Side-chain preferences of an antibody Fv modelled against a DUF5666 protein

A surface that mixes carboxylates with exposed aromatic and aliphatic groups poses a double problem: a binder must cover the nonpolar patches while compensating the charged groups for the water they lose. The site considered here, on a DUF5666 domain-containing protein from Ectothiorhodospiraceae, was such a surface. All structures and outcomes came from computational prediction rather than measurement, and real binding may differ.

Target sequence: MRGTVTLFNSEDGVAAVETEHGEFTVLGIMDDDAVAVGDIITGDLESLDYQVMNNETRGVSLSVYVEDTELPLEEAEQKLQ

Starting Fv: VH: QVQLQESGPGLVKPSETLSLTCTVSGFPVSLFSLHWVRQAPGKGLEWLGVIRSKGRTYYNTPFTSRLTISVDTSKNQFSLKLSSVTAADTAVYYCARIYGANFDHWGQGTLVTVSS VL: EIVLTQSPDFQSVTPKEKVTITCRASQSVQLALHWYQQKPDQSPKLLIKHASTLASGIPSRFSGSGSGTDFTLTINSLEAEDAATYYCQQNYGSQKTFGQGTKLEIK

Residues were numbered sequentially along each chain, not by an antibody scheme. At the start, the heavy chain faced target Asp12, Tyr65, Glu67, Asp68 and the helix carrying Lys79, while the light chain lay over target Met30 and Tyr50. Both chains reached target Asp49. Each round was built on and compared with the baseline, the best design up to that point.

In round 1, heavy Gly100 to Arg was predicted to weaken binding greatly. The backbone of this CDR-H3 glycine had formed a hydrogen bond with target Glu67, whereas the mutant could not be placed reliably on the target. So close a backbone approach probably left no room for a long side chain, even one of complementary charge.

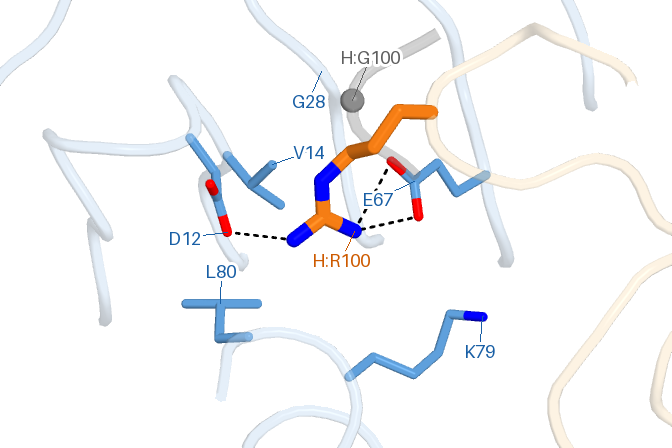
Heavy Gly100 to Arg, with the old residue in gray, the new side chain in orange and target residues, including Val14, Glu67 and Lys79, in blue. In every panel, a dashed line is a polar contact in that particular model; the text goes by what most predictions agree on, which may be fewer bonds.

Round 2 changed heavy Ala101 to Leu, and predicted affinity was much lower. The alanine, also in CDR-H3, had rested against target Tyr65, and the leucine variant gave no dependable complex. The space beside the ring may have suited a methyl group but not a larger, branched one.

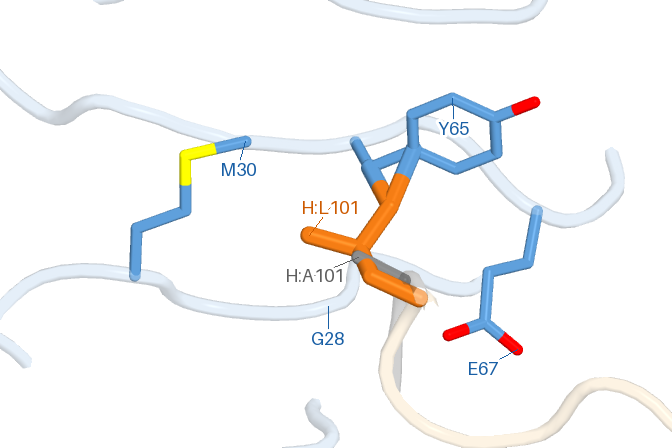
Heavy Ala101 to Leu beside target Met30, Tyr65 and Glu67.

Round 3 combined heavy Tyr99 to Arg with light Ser94 to Lys, and the pair outperformed the baseline in silico. In CDR-H3, the tyrosine had lain against target Asp12, Val14 and Lys79 and hydrogen-bonded to the Lys79 backbone. Arginine formed a salt bridge with Asp12 and hydrogen bonds to the backbone of Lys79, Leu80 and Gln81, a role suited to its multiple donor groups. In CDR-L3, the serine had only grazed target Asp49, whereas lysine formed a salt bridge with it. Light Leu31 also gained contact with target Met30. This comparison could not divide the credit between the mutations, and both were carried forward.

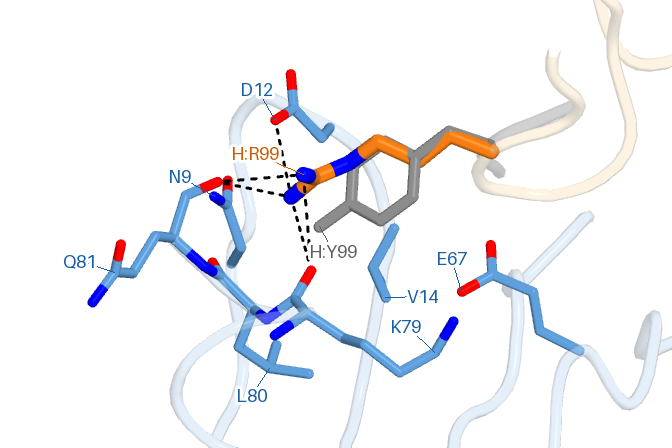
Heavy Tyr99 to Arg among target Asp12, Val14, Lys79, Leu80 and Gln81.

In round 4, light Gln30 to Asp was predicted to strengthen binding. The CDR-L1 glutamine had packed against target Tyr50 and hydrogen-bonded to it. Aspartate kept both interactions and added a hydrogen bond to target Ser63, suggesting that a short carboxylate was well placed between the hydroxyl groups. It joined the baseline.

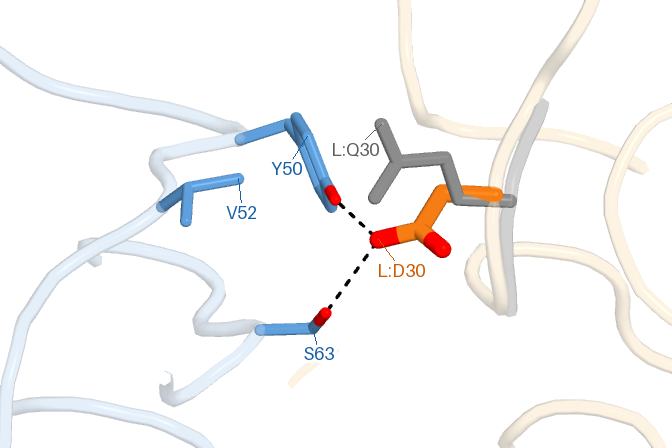
Light Gln30 to Asp near target Tyr50, Val52 and Ser63.

Light Asp30 to Gly, in round 5, gave what was expected to be a weaker binder. Glycine lost the hydrogen bonds to target Tyr50 and Ser63 and scarcely reached Tyr50, consistent with a contribution from the aspartate side chain, which was retained.

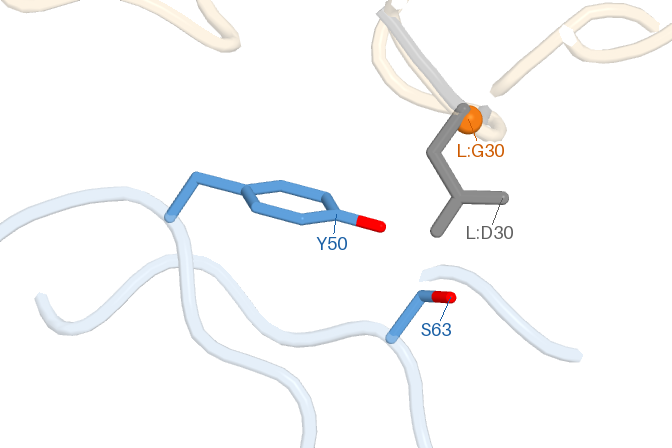
Light Asp30 to Gly with target Tyr50 and Ser63.

Round 6 tested light Lys94 to Arg, which lowered predicted affinity. Both residues formed a salt bridge with target Asp49, so the contacts did not explain the difference. Lysine stayed in the baseline.

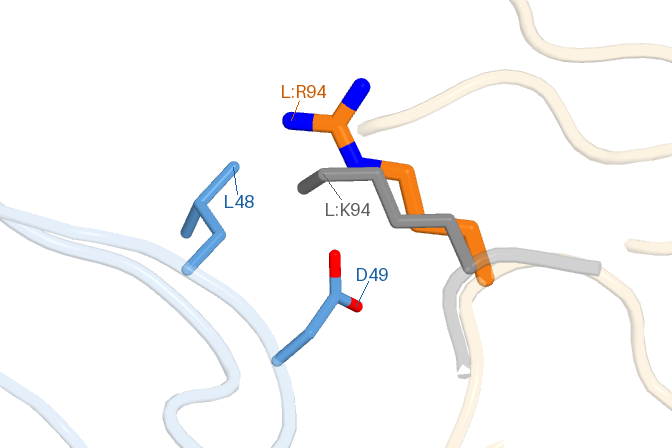
Light Lys94 to Arg beside target Leu48 and Asp49.

Round 7 paired heavy Arg99 to His with light Asp30 to Trp, and the variant was far less likely to bind, by the model. Histidine contacted target Val14 and hydrogen-bonded to Glu67 and the Lys79 backbone, but lacked the Asp12 salt bridge and the bonds to Leu80 and Gln81. Tryptophan leaned on target Val52 in place of the interactions with Tyr50 and Ser63. A salt bridge between heavy Lys54 and target Asp68 also disappeared. The polar losses plausibly outweighed the new contacts, although neither mutation could be blamed alone, and neither was kept.

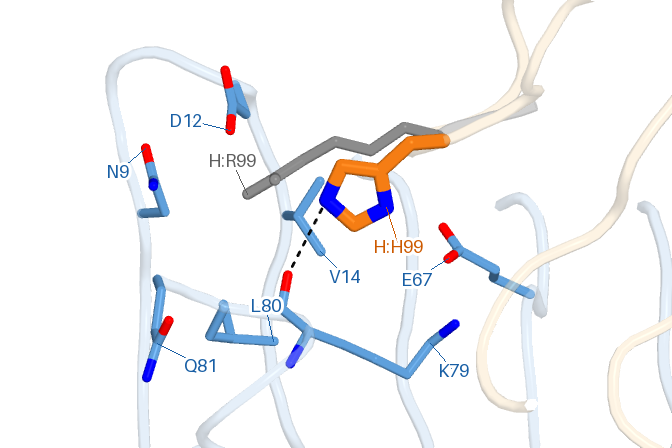
Heavy Arg99 to His among target Asp12, Val14, Glu67 and Lys79.

In round 8, heavy Leu31 to Gln underperformed in silico. The CDR-H1 leucine had lain along the target helix at Glu75, Gln78 and Lys79. Glutamine preserved the backbone hydrogen bond to Lys79 but packed only against Gln78. The links from heavy Lys54 to target Asp68 and from light Thr53 to target Asp32 were also lost. Leucine, which was retained, probably covered the aliphatic parts of the helix side chains better.

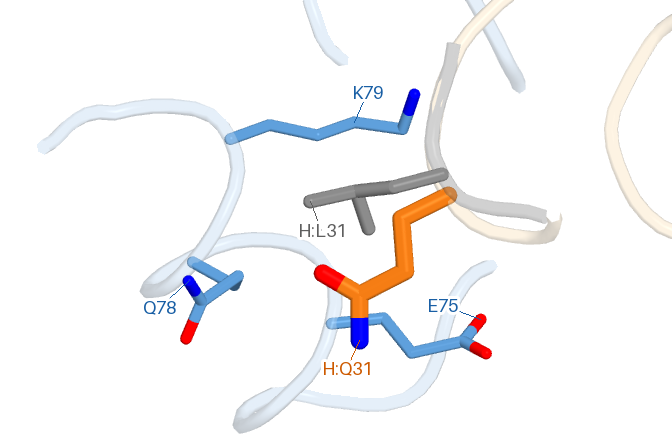
Heavy Leu31 to Gln against target Glu75, Gln78 and Lys79.

Light Tyr92 to Leu, in round 9, was predicted to weaken binding. Either side chain at this CDR-L3 position rested on target Tyr50, leaving no obvious lost contact. A flat ring may simply have matched the target ring better, and the tyrosine remained.

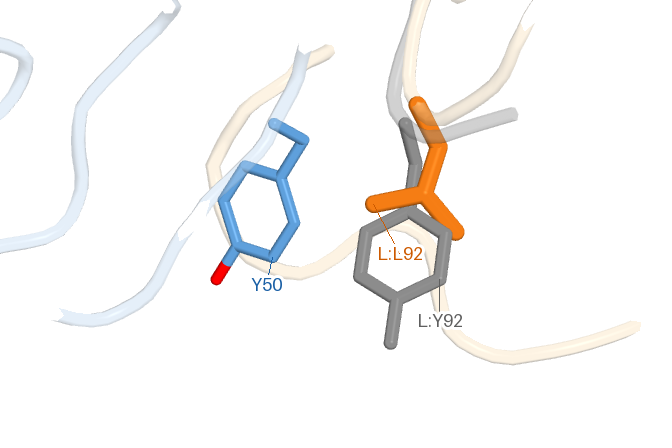
Light Tyr92 to Leu next to target Tyr50.

Round 10 changed heavy Arg99 to Gln, and predicted affinity fell sharply. Arginine had tied target Asp12 to the backbone at the end of the helix, whereas no trustworthy binding mode emerged with glutamine. This single mutation supported keeping arginine. A neutral amide offered neither its charge nor the broad packing surface of the original tyrosine, which may explain the size of the effect.

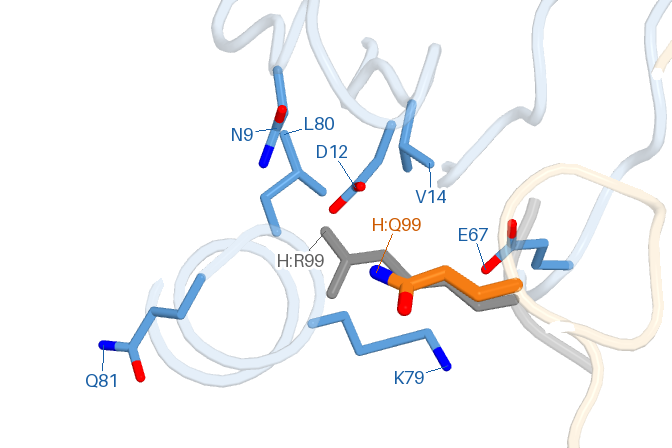
Heavy Arg99 to Gln with target Asp12, Lys79, Leu80 and Gln81.

In round 11, light Ser56 to Gly left predicted affinity essentially unchanged. The CDR-L2 serine had made only marginal contact with target Glu11, and glycine made no consistent contact. This position appeared to contribute little, and the baseline kept serine.

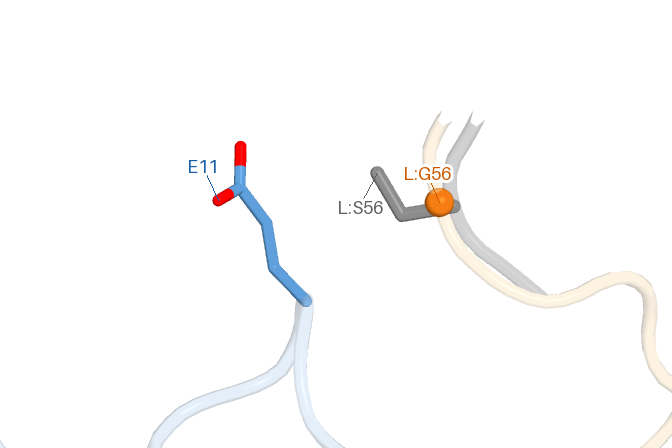
Light Ser56 to Gly near target Glu11.

Round 12 returned light Lys94 to Ser, giving a design expected to be a weaker binder. The salt bridge to target Asp49 vanished, and serine formed no lasting contact in its place. The reversal isolated one mutation from round 3 and indicated that the lysine, again retained, contributed in its own right.

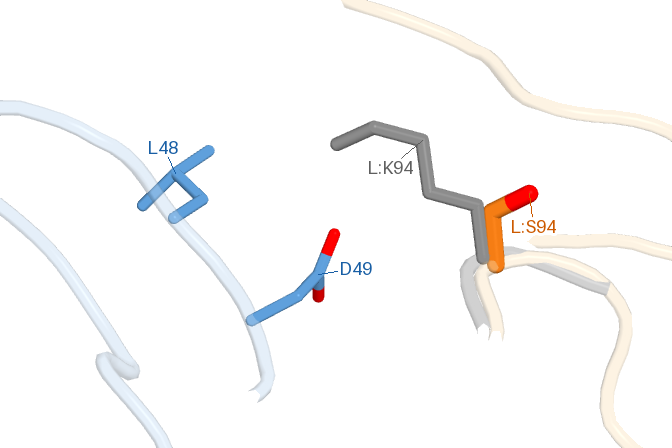
Light Lys94 to Ser beside target Leu48 and Asp49.

Round 13 combined light Asp30 to Asn with light Leu31 to Trp and underperformed by a wide margin in silico. The aspartate had bonded to target Tyr50 and Ser63, and the leucine had touched target Met30. The position of the double mutant on the target was uncertain. Loss of charge, the bulky indole or both could have been responsible, and both mutations were dropped.

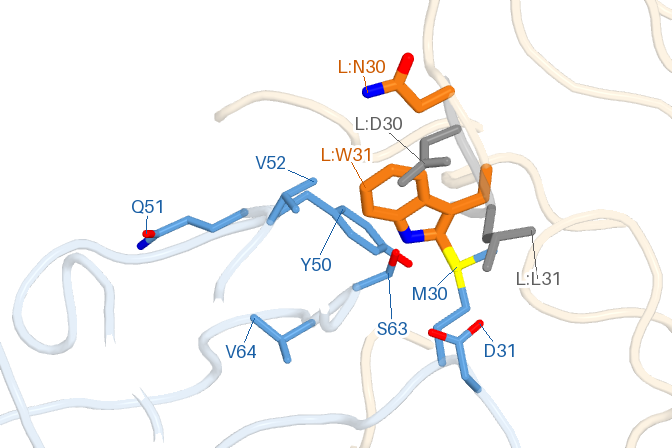
Light Asp30 to Asn and light Leu31 to Trp near target Met30, Asp31, Tyr50 and Ser63.

In round 14, light Asn91 to Lys was predicted to weaken binding severely. The CDR-L3 asparagine had sat against target Tyr65, whereas lysine only brushed Tyr50 and Tyr65. Light Lys96 gained contact with Tyr65, but light Leu31, Thr53 and Lys94 lost their respective interactions with target Met30, Asp32 and Asp49. A long, charged side chain seemed to disturb the seating of the light chain, and it was not kept.

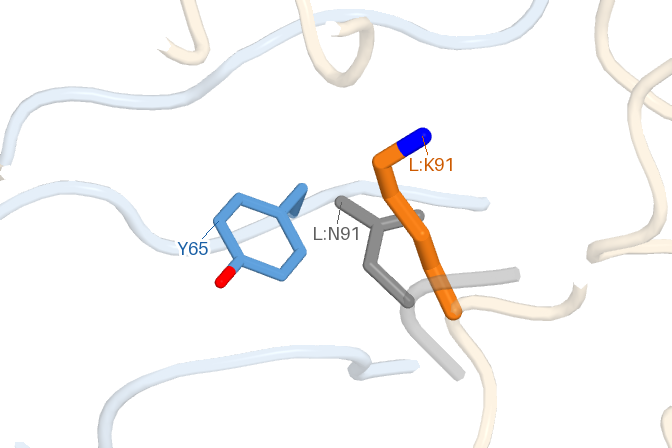
Light Asn91 to Lys beside target Tyr65.

In round 15, light Asn91 to Ser made the design more likely to bind, by the model. Serine maintained the contact with target Tyr65, and light Lys96 again settled against that ring, this time without losses elsewhere. The smaller residue may have allowed a closer fit, and it was adopted.

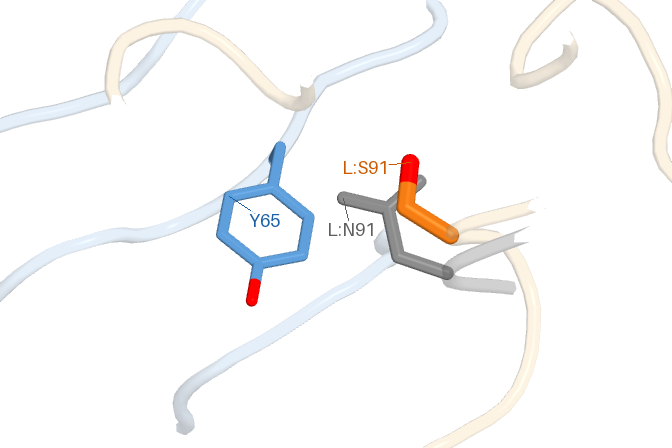
Light Asn91 to Ser beside target Tyr65.

The best design of the series carried heavy Tyr99 to Arg together with light Gln30 to Asp, Asn91 to Ser and Ser94 to Lys. Its predicted affinity was far higher than that of the start, and its interface was modelled with confidence.

Final Fv: VH: QVQLQESGPGLVKPSETLSLTCTVSGFPVSLFSLHWVRQAPGKGLEWLGVIRSKGRTYYNTPFTSRLTISVDTSKNQFSLKLSSVTAADTAVYYCARIRGANFDHWGQGTLVTVSS VL: EIVLTQSPDFQSVTPKEKVTITCRASQSVDLALHWYQQKPDQSPKLLIKHASTLASGIPSRFSGSGSGTDFTLTINSLEAEDAATYYCQQSYGKQKTFGQGTKLEIK

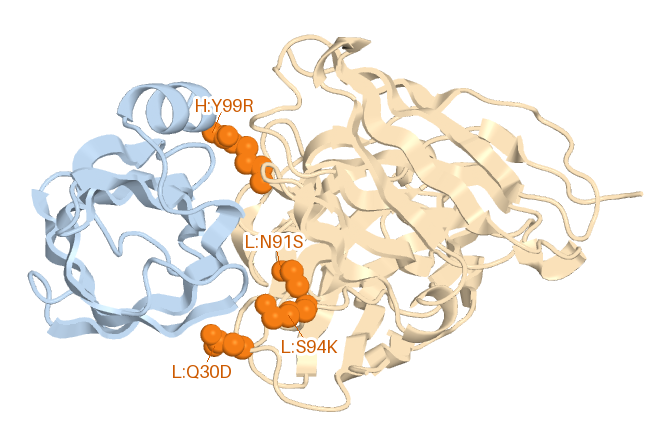
The whole final complex, with the target in pale blue, the binder in pale orange and side chains that differ from the start as orange spheres.

Overall, the predictions favored precisely placed charges: arginine at heavy 99, spanning target Asp12 and the helix end, and lysine rather than arginine or serine at light 94, facing target Asp49. Although the site was acidic, aspartate was preferred at light 30, where the partners were target Tyr50 and Ser63. Heavy Arg52, heavy Lys54 and light Lys96 supplied further salt bridges but were never varied. Packing was best served by leucine at heavy 31 on the helix and tyrosine at light 92 on target Tyr50. Around target Tyr65 and Glu67, the predictions favored small residues, namely heavy Gly100, heavy Ala101 and light Ser91. They argued against bulk at those positions, against glutamine at heavy 99, and against adding positive charge merely because the target was acidic.